# Refining a minibinder against an M15 family peptidase

The target is annotated as a cysteine peptidase of the M15 family, and its sequence here may cover a single domain. The site is a helical surface where hydrophobic side chains lie among charged ones.

Target sequence: MTLGENQEAFMRDVEKLLIYLHINGYYVRGGELERTQAQQEIYYNTGKSKTMQSNHLKRCAIDLHIFKNGVWLQSKQDLQEIGNYWESLNSLNRWGGNFTSFLDTPHFERNC

Starting minibinder, 85 residues: MKAFAEEFKYIDEKGNTLDVTIFVGVEVENGRKTYRALVLVSNLNSGESEVLDLDEARRFLKGSKGEKIFEYKLRRLFSRARRVR

Folding the sequences together gives this model.
């Protein structure tokens, strides 16, 4: 599967996630999609990222800020059902709330 | 509202891979249940997608390899939605 095909498959899964969120009564704001190499270096050097091989560099990751009832949901517990849905869409999909070395609950990716 | 989703793929008569996702939601207010359903159909060969209601989805799928799978998964989703209190 090419990088372009992975990017397209990722975006189809994002479409499903957004529909799931909206029909479940969440409000969503977009965060980062593409991250430049220079910005990734800054994030790595300041501890905001644990890798130099982020899927944001490939346009295969997106940050989503998720709200319900006027409350910004940030905890693993509050977002776990959403993360489970994301990971059910494809074996390559990973939700940052399930990362073992760094909690990143806004992060949704295709690990391609 | 609480929503559930099911997904399946099938290959149409033209050889396209179609990805069908069914969303069923239920809202309970004062003991009354209101249901909603949306169907996302994506053609993975062309990149086109469309959001359909149930009537549109049934018309789209009629006679296709996806028709029986669609009805089975739709019944499962409504069964889950009915159990929401």
């Amino acid at each position: 599967m090419t990088l372009g095909e992975n990017q397209e498959a990722f975006m189809r899964d994002v479409e499903k996630l957004l529909i799931y969120l909206h029909i479940n009564g969440y409000y969503v704001r977009g965060g980062e999609l593409e991250r430049t190499q220079a910005q990734q270096e800054i994030y790595y050097n300041t501890g905001k990222s644990k890798t130099m091989q982020s899927n944001h560099l490939k346009r295969c990751a997106i940050d989503l800020h998720i709200f319900k009832n006027g409350v910004w949901l940030q905890s693993k517990q509050d977002l776990q059902e959403i993360g489970n849905y994301w990971e059910s869409l494809n074996s390559l999909n990973r939700w940052g709330g399930n990362f073992t070395s760094f909690l990143d609950t806004p992060h949704f990716e295709r690990n391609c | 509202m609480k929503a559930f989703a099911e997904e399946f793929k099938y290959i149409d008569e033209k050889g396209n891979t179609l990805d069908v996702t069914i969303f069923v939601g239920v809202e309970v207010e004062n003991g009354r249940k209101t249901y909603r359903a949306l169907v996302l159909v994506s053609n993975l060969n062309s990149g086109e997608s469309e959001v359909l209601d149930l009537d549109e989805a049934r018309r789209f799928l009629k006679g296709s390899k996806g028709e029986k799978i669609f009805e089975y998964k739709l019944r499962r989703l409504f069964s889950r939605a009915r159990r929401v209190r």

The binder meets these helices mainly with its strands. Its Phe23 rests on target Lys16, Ile19 and Tyr20, and its Leu40 on target Glu15, Lys16 and Ile19. Binder Met1 and Ala3 lie against target Ile23, with Ala3 also making a backbone hydrogen bond to target Asn24. Binder Ala5 meets target Tyr85, and binder Leu44 meets target Arg12. Salt bridges join binder Lys2 to target Glu81, and binder Glu7 and Asp19 to target Lys16.

Every structure and effect on binding here comes from a prediction model, not from measurement. Each trial makes replacements in the best binder so far, called the parent sequence.

## Trial 1: Gly25Leu

What Gly25Leu does, basically, is sharply reduce predicted binding. Binder Gly25, in the second strand, only grazes target Ile23. Leucine might seem a good partner for that hydrophobic residue, but the model finds no reliable pose for the variant, perhaps because there is no room for a large side chain. Glycine stays.

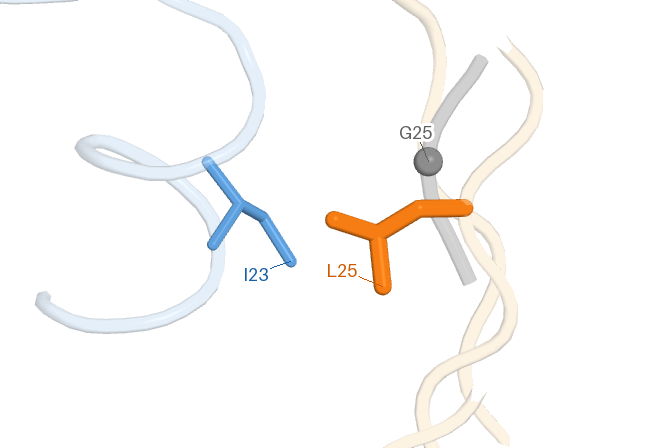
Gly25Leu beside target Ile23, with the old residue in gray, the new one in orange and target residues in blue. Dashes in these pictures mark polar contacts in a single prediction; only those that persist from model to model count as bonds in the text.

## Trial 2: Glu7Arg + Phe23Thr + Leu44Ile

Summed up briefly, the prediction for Glu7Arg + Phe23Thr + Leu44Ile is much worse. The binder can no longer be placed with confidence. Arginine puts a positive charge where Glu7 pairs with target Lys16, threonine offers far less surface than Phe23 to target Ile19 and Tyr20, and isoleucine reshapes the loop residue lying on target Arg12. Any of these could be responsible, and none is kept.

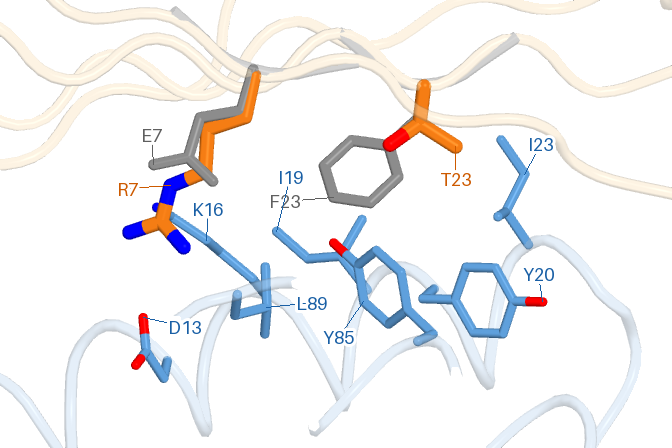
Phe23Thr and Glu7Arg overlaid on the parent's pose, near target Lys16, Ile19 and Tyr20.

## Trial 3: Ala5Pro + Glu7Ser + Lys9Tyr

For Ala5Pro + Glu7Ser + Lys9Tyr, predicted binding to the target is higher. All three lie in the binder's first strand. Pro5 keeps alanine's contact with target Tyr85 and adds Tyr20. Ser7 gives up the salt bridge and only brushes target Lys16, while position 9 has no lasting contact before or after. Elsewhere, binder Phe23 gains packing against target Ile23 as binder Met1 loses it.

Proline's ring often sits well against aromatic rings, which could explain the gain, but this trial cannot separate the replacements. All three enter the parent sequence.

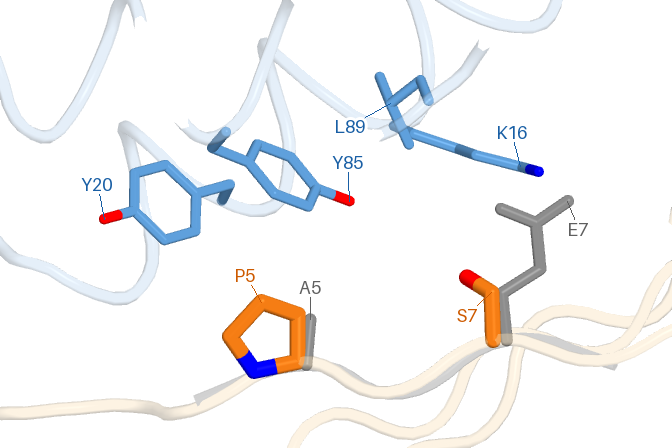
Ala5Pro and Glu7Ser with target Lys16, Tyr20, Tyr85 and Leu89.

## Trial 4: Lys2Tyr

The binder with Lys2Tyr is a far weaker predicted hit than the parent sequence. Lys2, in the first strand, forms a salt bridge with target Glu81, and with neutral tyrosine there the pose becomes uncertain. The charge pair probably helps anchor this end of the strand, and lysine stays.

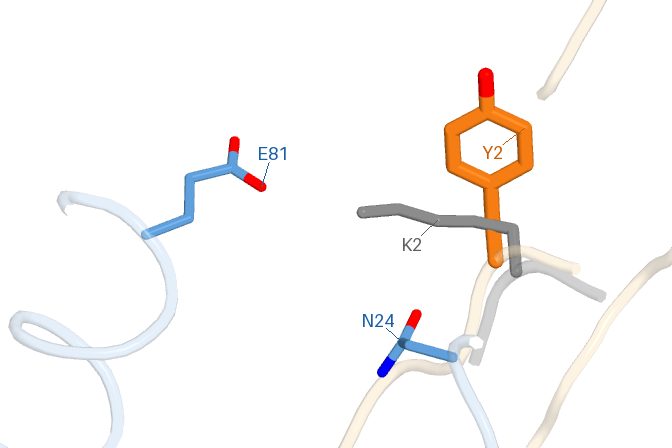
Lys2Tyr with target Asn24 and Glu81.

## Trial 5: Leu40Gln

In essence, Leu40Gln cuts modelled binding steeply. Leu40 reaches from the third strand to target Glu15 and Ile19. Glutamine is of similar size, yet yields no dependable complex. Its amide is costly to bury without hydrogen bond partners, which suggests that this spot needs a nonpolar side chain. Leucine is retained.

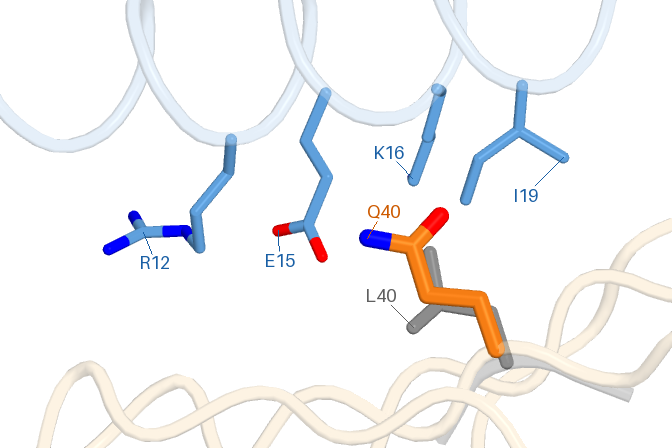
Leu40Gln with target Arg12, Glu15, Lys16 and Ile19.

## Trial 6: Pro5Glu + Phe23Tyr + Ser42Val

The short computed verdict on Pro5Glu + Phe23Tyr + Ser42Val is far worse. No convincing pose emerges. Glutamate brings charge to where Pro5 meets target Tyr20 and Tyr85. Tyrosine adds a hydroxyl to the ring lying on target Ile19, Tyr20 and Ile23, and valine replaces a third-strand serine that skims target Arg12. The blame cannot be divided here, and the set is dropped.

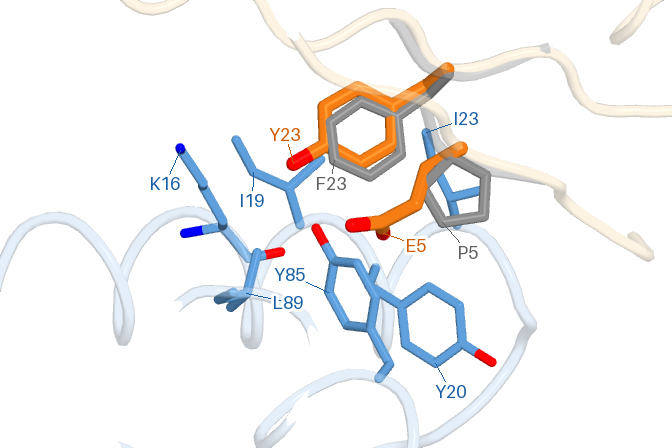
Phe23Tyr and Pro5Glu overlaid on the parent's pose, near target Ile19, Tyr20, Ile23 and Tyr85.

## Trial 7: Pro5Val

For Pro5Val, binding is expected to be much lower. Valine is nonpolar and close to proline in size, but the model cannot settle this variant on the target. Hydrophobicity alone therefore seems insufficient beside target Tyr20 and Tyr85, where proline's ring shape or restricted backbone may matter. Proline stays.

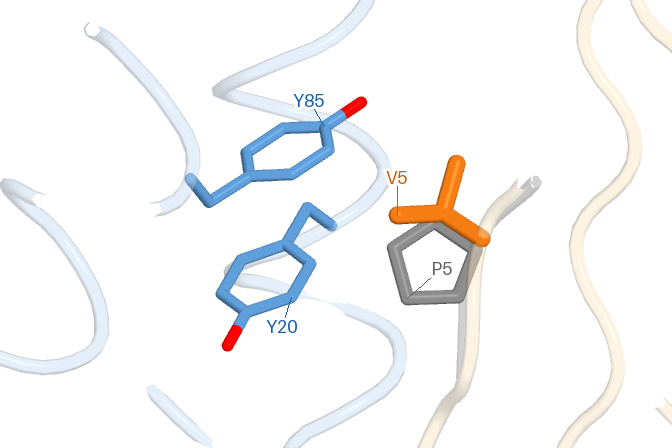
Pro5Val with target Tyr20 and Tyr85.

## Trial 8: Pro5Ser + Gly25Ser + Leu38Ala

With Pro5Ser + Gly25Ser + Leu38Ala, the binder is modelled as a much weaker hit than the parent sequence. Its placement is unreliable. Ser5 removes the ring facing target Tyr20 and Tyr85, Ser25 adds a side chain where glycine now has no regular contact, and Ala38 shortens a third-strand leucine that rests on target Ile23. Lost packing and crowding are both plausible, and nothing is carried forward.

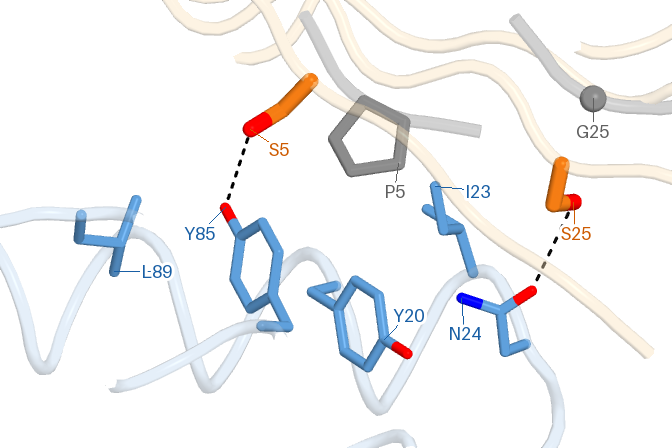
Pro5Ser and Gly25Ser with target Tyr20, Ile23, Asn24 and Tyr85.

## Trial 9: Asp19Arg

What Asp19Arg does is greatly weaken predicted binding. Asp19, in the second strand, has been the only binder residue salt-bridged to target Lys16 since Glu7 was replaced. Arginine leaves no trustworthy pose, probably because it turns attraction into repulsion. Aspartate remains.

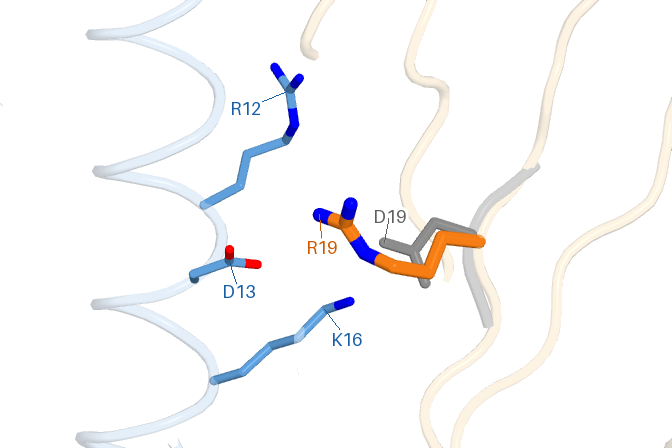
Asp19Arg overlaid on the parent's pose, near target Arg12, Asp13 and Lys16.

## Trial 10: Pro5Glu

Put simply, Pro5Glu is predicted to be far worse. Proline's packing against target Tyr20 and Tyr85 gives way to an uncertain pose, so a flexible, charged side chain appears to suit this aromatic patch poorly. The replacement is discarded. It could alone account for the loss in trial 6, though that does not clear its companions there.

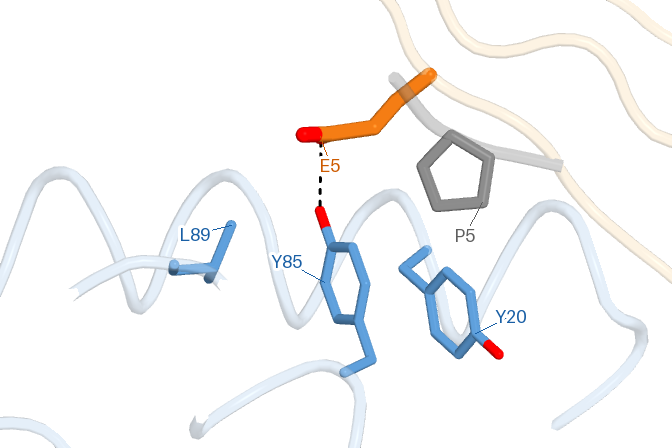
Pro5Glu with target Tyr20, Tyr85 and Leu89.

## Trial 11: Ser7Tyr + Leu44Gln + Ser49Lys

For Ser7Tyr + Leu44Gln + Ser49Lys, computed binding is much lower. With no credible complex to inspect, only the parent's contacts offer clues. Tyrosine adds bulk where Ser7 grazes target Lys16, and glutamine replaces the leucine lying along target Arg12. Lysine, in the fourth strand, might pair with nearby target Glu15, but any such benefit fails to rescue the set. The parent sequence stands.

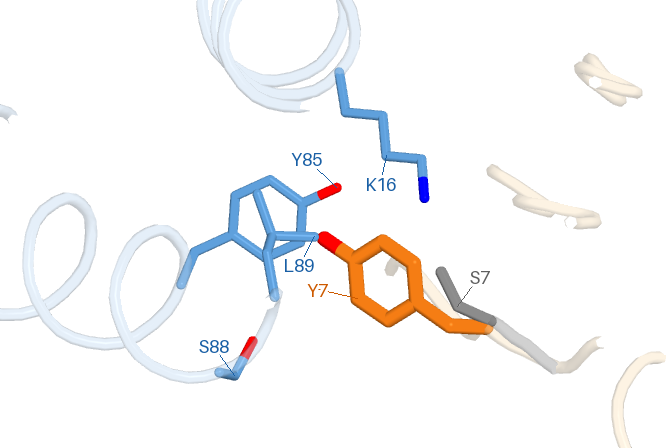
Ser7Tyr overlaid on the parent's pose, near target Lys16, Tyr85, Ser88 and Leu89.

## Trial 12: Arg36Lys

The binder with Arg36Lys is a stronger predicted hit than the parent sequence. This third-strand replacement keeps the positive charge on a smaller side chain. Neither residue touches the target consistently, so the contacts do not explain the gain. Lys36 joins the parent sequence.

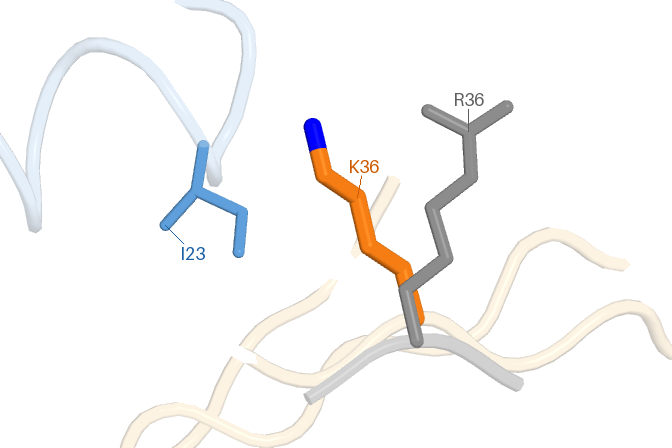
Arg36Lys with target Ile23.

## Trial 13: Phe23Met

The basic effect of Phe23Met is a large drop in modelled binding. Phe23 spans target Ile19, Tyr20 and Ile23 from the second strand, and with methionine the model loses confidence in the pose. Both residues are hydrophobic, so the broad, rigid ring is probably what this patch favors. Phenylalanine stays.

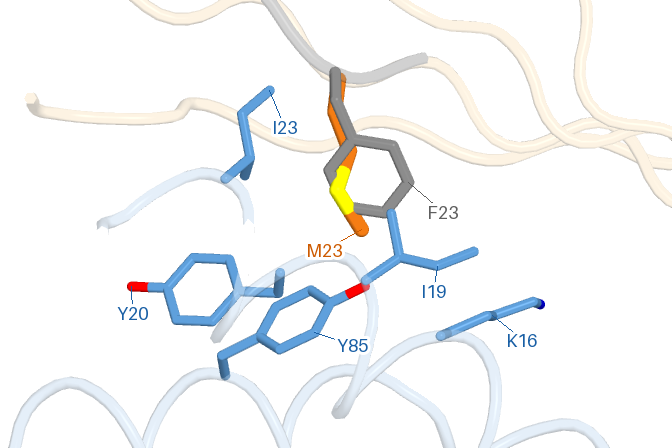
Phe23Met with target Lys16, Ile19, Tyr20, Ile23 and Tyr85.

## Trial 14: Pro5Ser

In short, the prediction for Pro5Ser is much worse. Serine still lies against target Tyr85 and even hydrogen bonds to it, while binder Thr21 gains contact with target Lys16. However, position 5 no longer packs against target Tyr20. The new contacts apparently cannot make up for proline's ring, in keeping with the valine and glutamate results. Proline is kept.

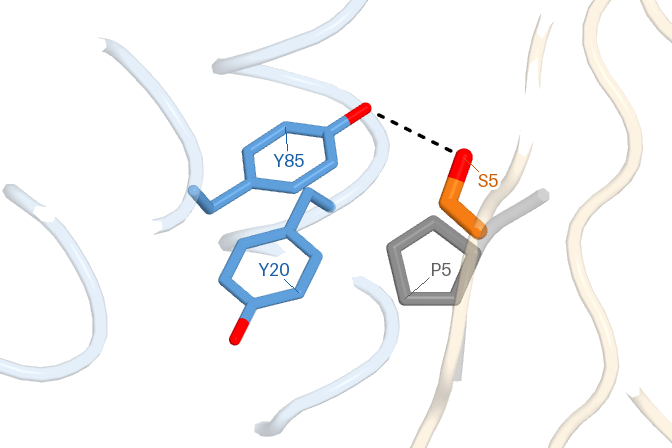
Pro5Ser with target Tyr20 and Tyr85.

## Trial 15: Met1Ile

For Met1Ile, expected binding is far lower. Met1, in the loop at the binder's N terminus, makes only glancing contact with target Ile23 and Asn24, whereas isoleucine packs against Asn24. That change does not explain so large a loss, and it shows that closer contact need not improve a design. Methionine remains.

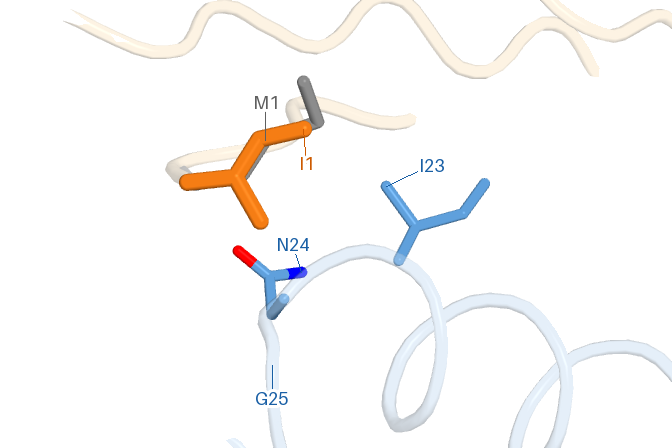
Met1Ile with the target's Ile23, Asn24 and Gly25.

## Trial 16: Leu40Arg

With Leu40Arg, the binder is computed to be a far weaker hit than the parent sequence. Leu40 rests on target Glu15 in this parent, so a salt bridge might seem within reach, yet arginine gives no reliable pose. As with glutamine, the likely problem is a polar group on a surface suited to nonpolar packing, perhaps worsened by the positive charges of target Arg12 and Lys16. Leucine stays.

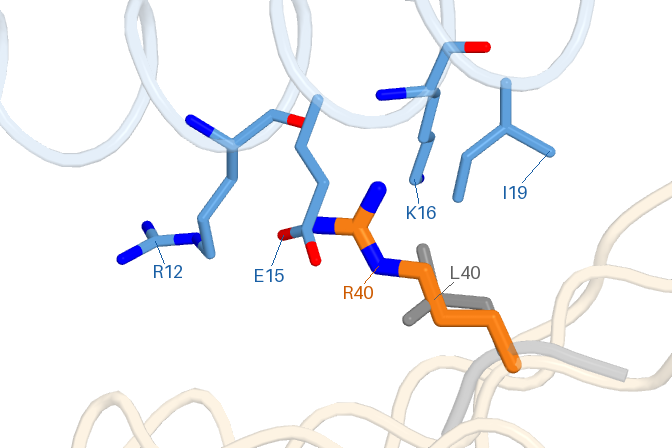
Leu40Arg overlaid on the parent's pose, near target Arg12, Glu15, Lys16 and Ile19.

## Trial 17: Ser42Gln

What Ser42Gln does, basically, is greatly boost predicted binding. Ser42, in the third strand, has no persistent contact in this parent. Glutamine lies against target Arg12 and Lys16, and hydrogen bonds to target Glu15 and the backbone of Arg12. Nearby, binder Leu40 gains packing against target Lys16, and binder Ser49 gains a hydrogen bond to target Glu15.

The longer side chain seems to span a gap, with a neutral amide that can sit among charges of either sign. Gln42 enters the parent sequence.

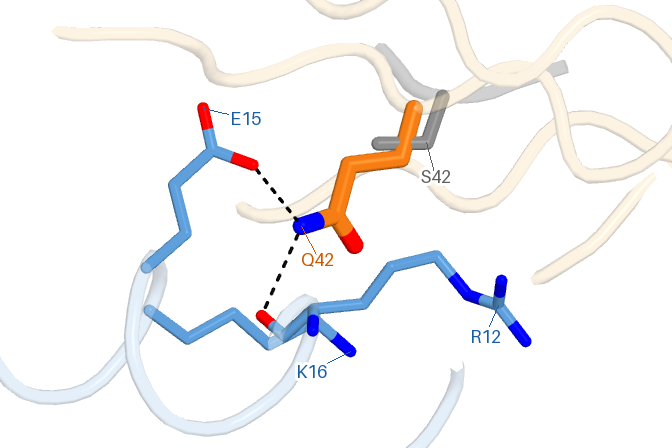
Ser42Gln with target Arg12, Glu15 and Lys16.

## Trial 18: Gln42Asp

Summed up, Gln42Asp is modelled as far worse. Aspartate loses glutamine's hydrogen bonds and packing, and sets a negative charge close to target Glu15. Binder Leu40 also loses contact with target Glu15 and Ile19, as does binder Leu38 with target Ile23. Repulsion and shorter reach probably loosen the third strand's hold, and glutamine is retained.

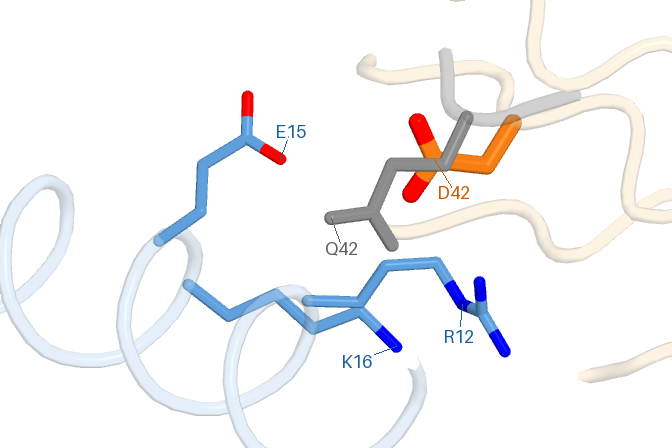
Gln42Asp with target Arg12, Glu15 and Lys16.

## The resulting design

The best design comes from trial 17 and carries Ala5Pro + Glu7Ser + Lys9Tyr + Arg36Lys + Ser42Gln. It is predicted to bind far better than the starting design, with a confidently modelled interface.

Final sequence: MKAFPESFYYIDEKGNTLDVTIFVGVEVENGRKTYKALVLVQNLNSGESEVLDLDEARRFLKGSKGEKIFEYKLRRLFSRARRVR

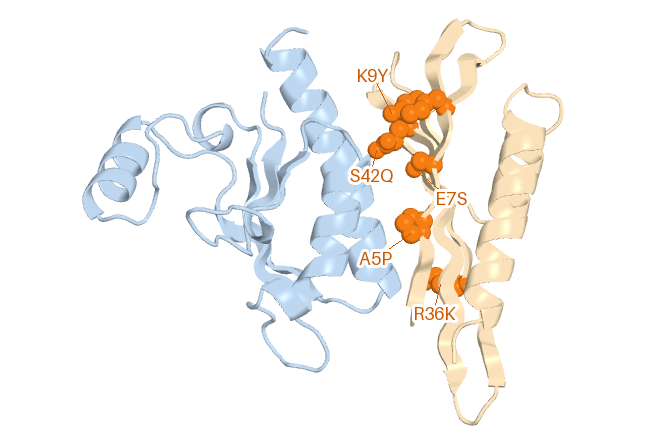
The whole final complex, with the target in pale blue, the binder in pale orange and the side chains that differ from the start as orange spheres.

## What this target wants from a binder

The predictions favor a nonpolar center with specific shapes: binder Phe23 across target Ile19, Tyr20 and Ile23, binder Pro5 against target Tyr20 and Tyr85, and binder Leu40 on target Glu15, Lys16 and Ile19. Binder Ala3 and Leu38 on target Ile23, and binder Leu44 on target Arg12, complete the packing, though none is tested alone.

Around that center, they favor matched polar groups: a positive residue at binder position 2 for target Glu81, a negative one at 19 for target Lys16, and a long, neutral hydrogen bonding side chain at 42 for target Arg12 and Glu15, supported by binder Ser49. They also prefer lysine to arginine at binder position 36 and methionine to isoleucine at 1, for reasons the contacts leave open.

The changes they disfavor in the binder are removing or reversing the charges at 2 and 19, placing an acid at 42, putting polar or charged side chains at 5 or 40, and adding bulk at 25. Even swapping the rings at 5 and 23 for open-chain hydrophobic residues is predicted to be costly.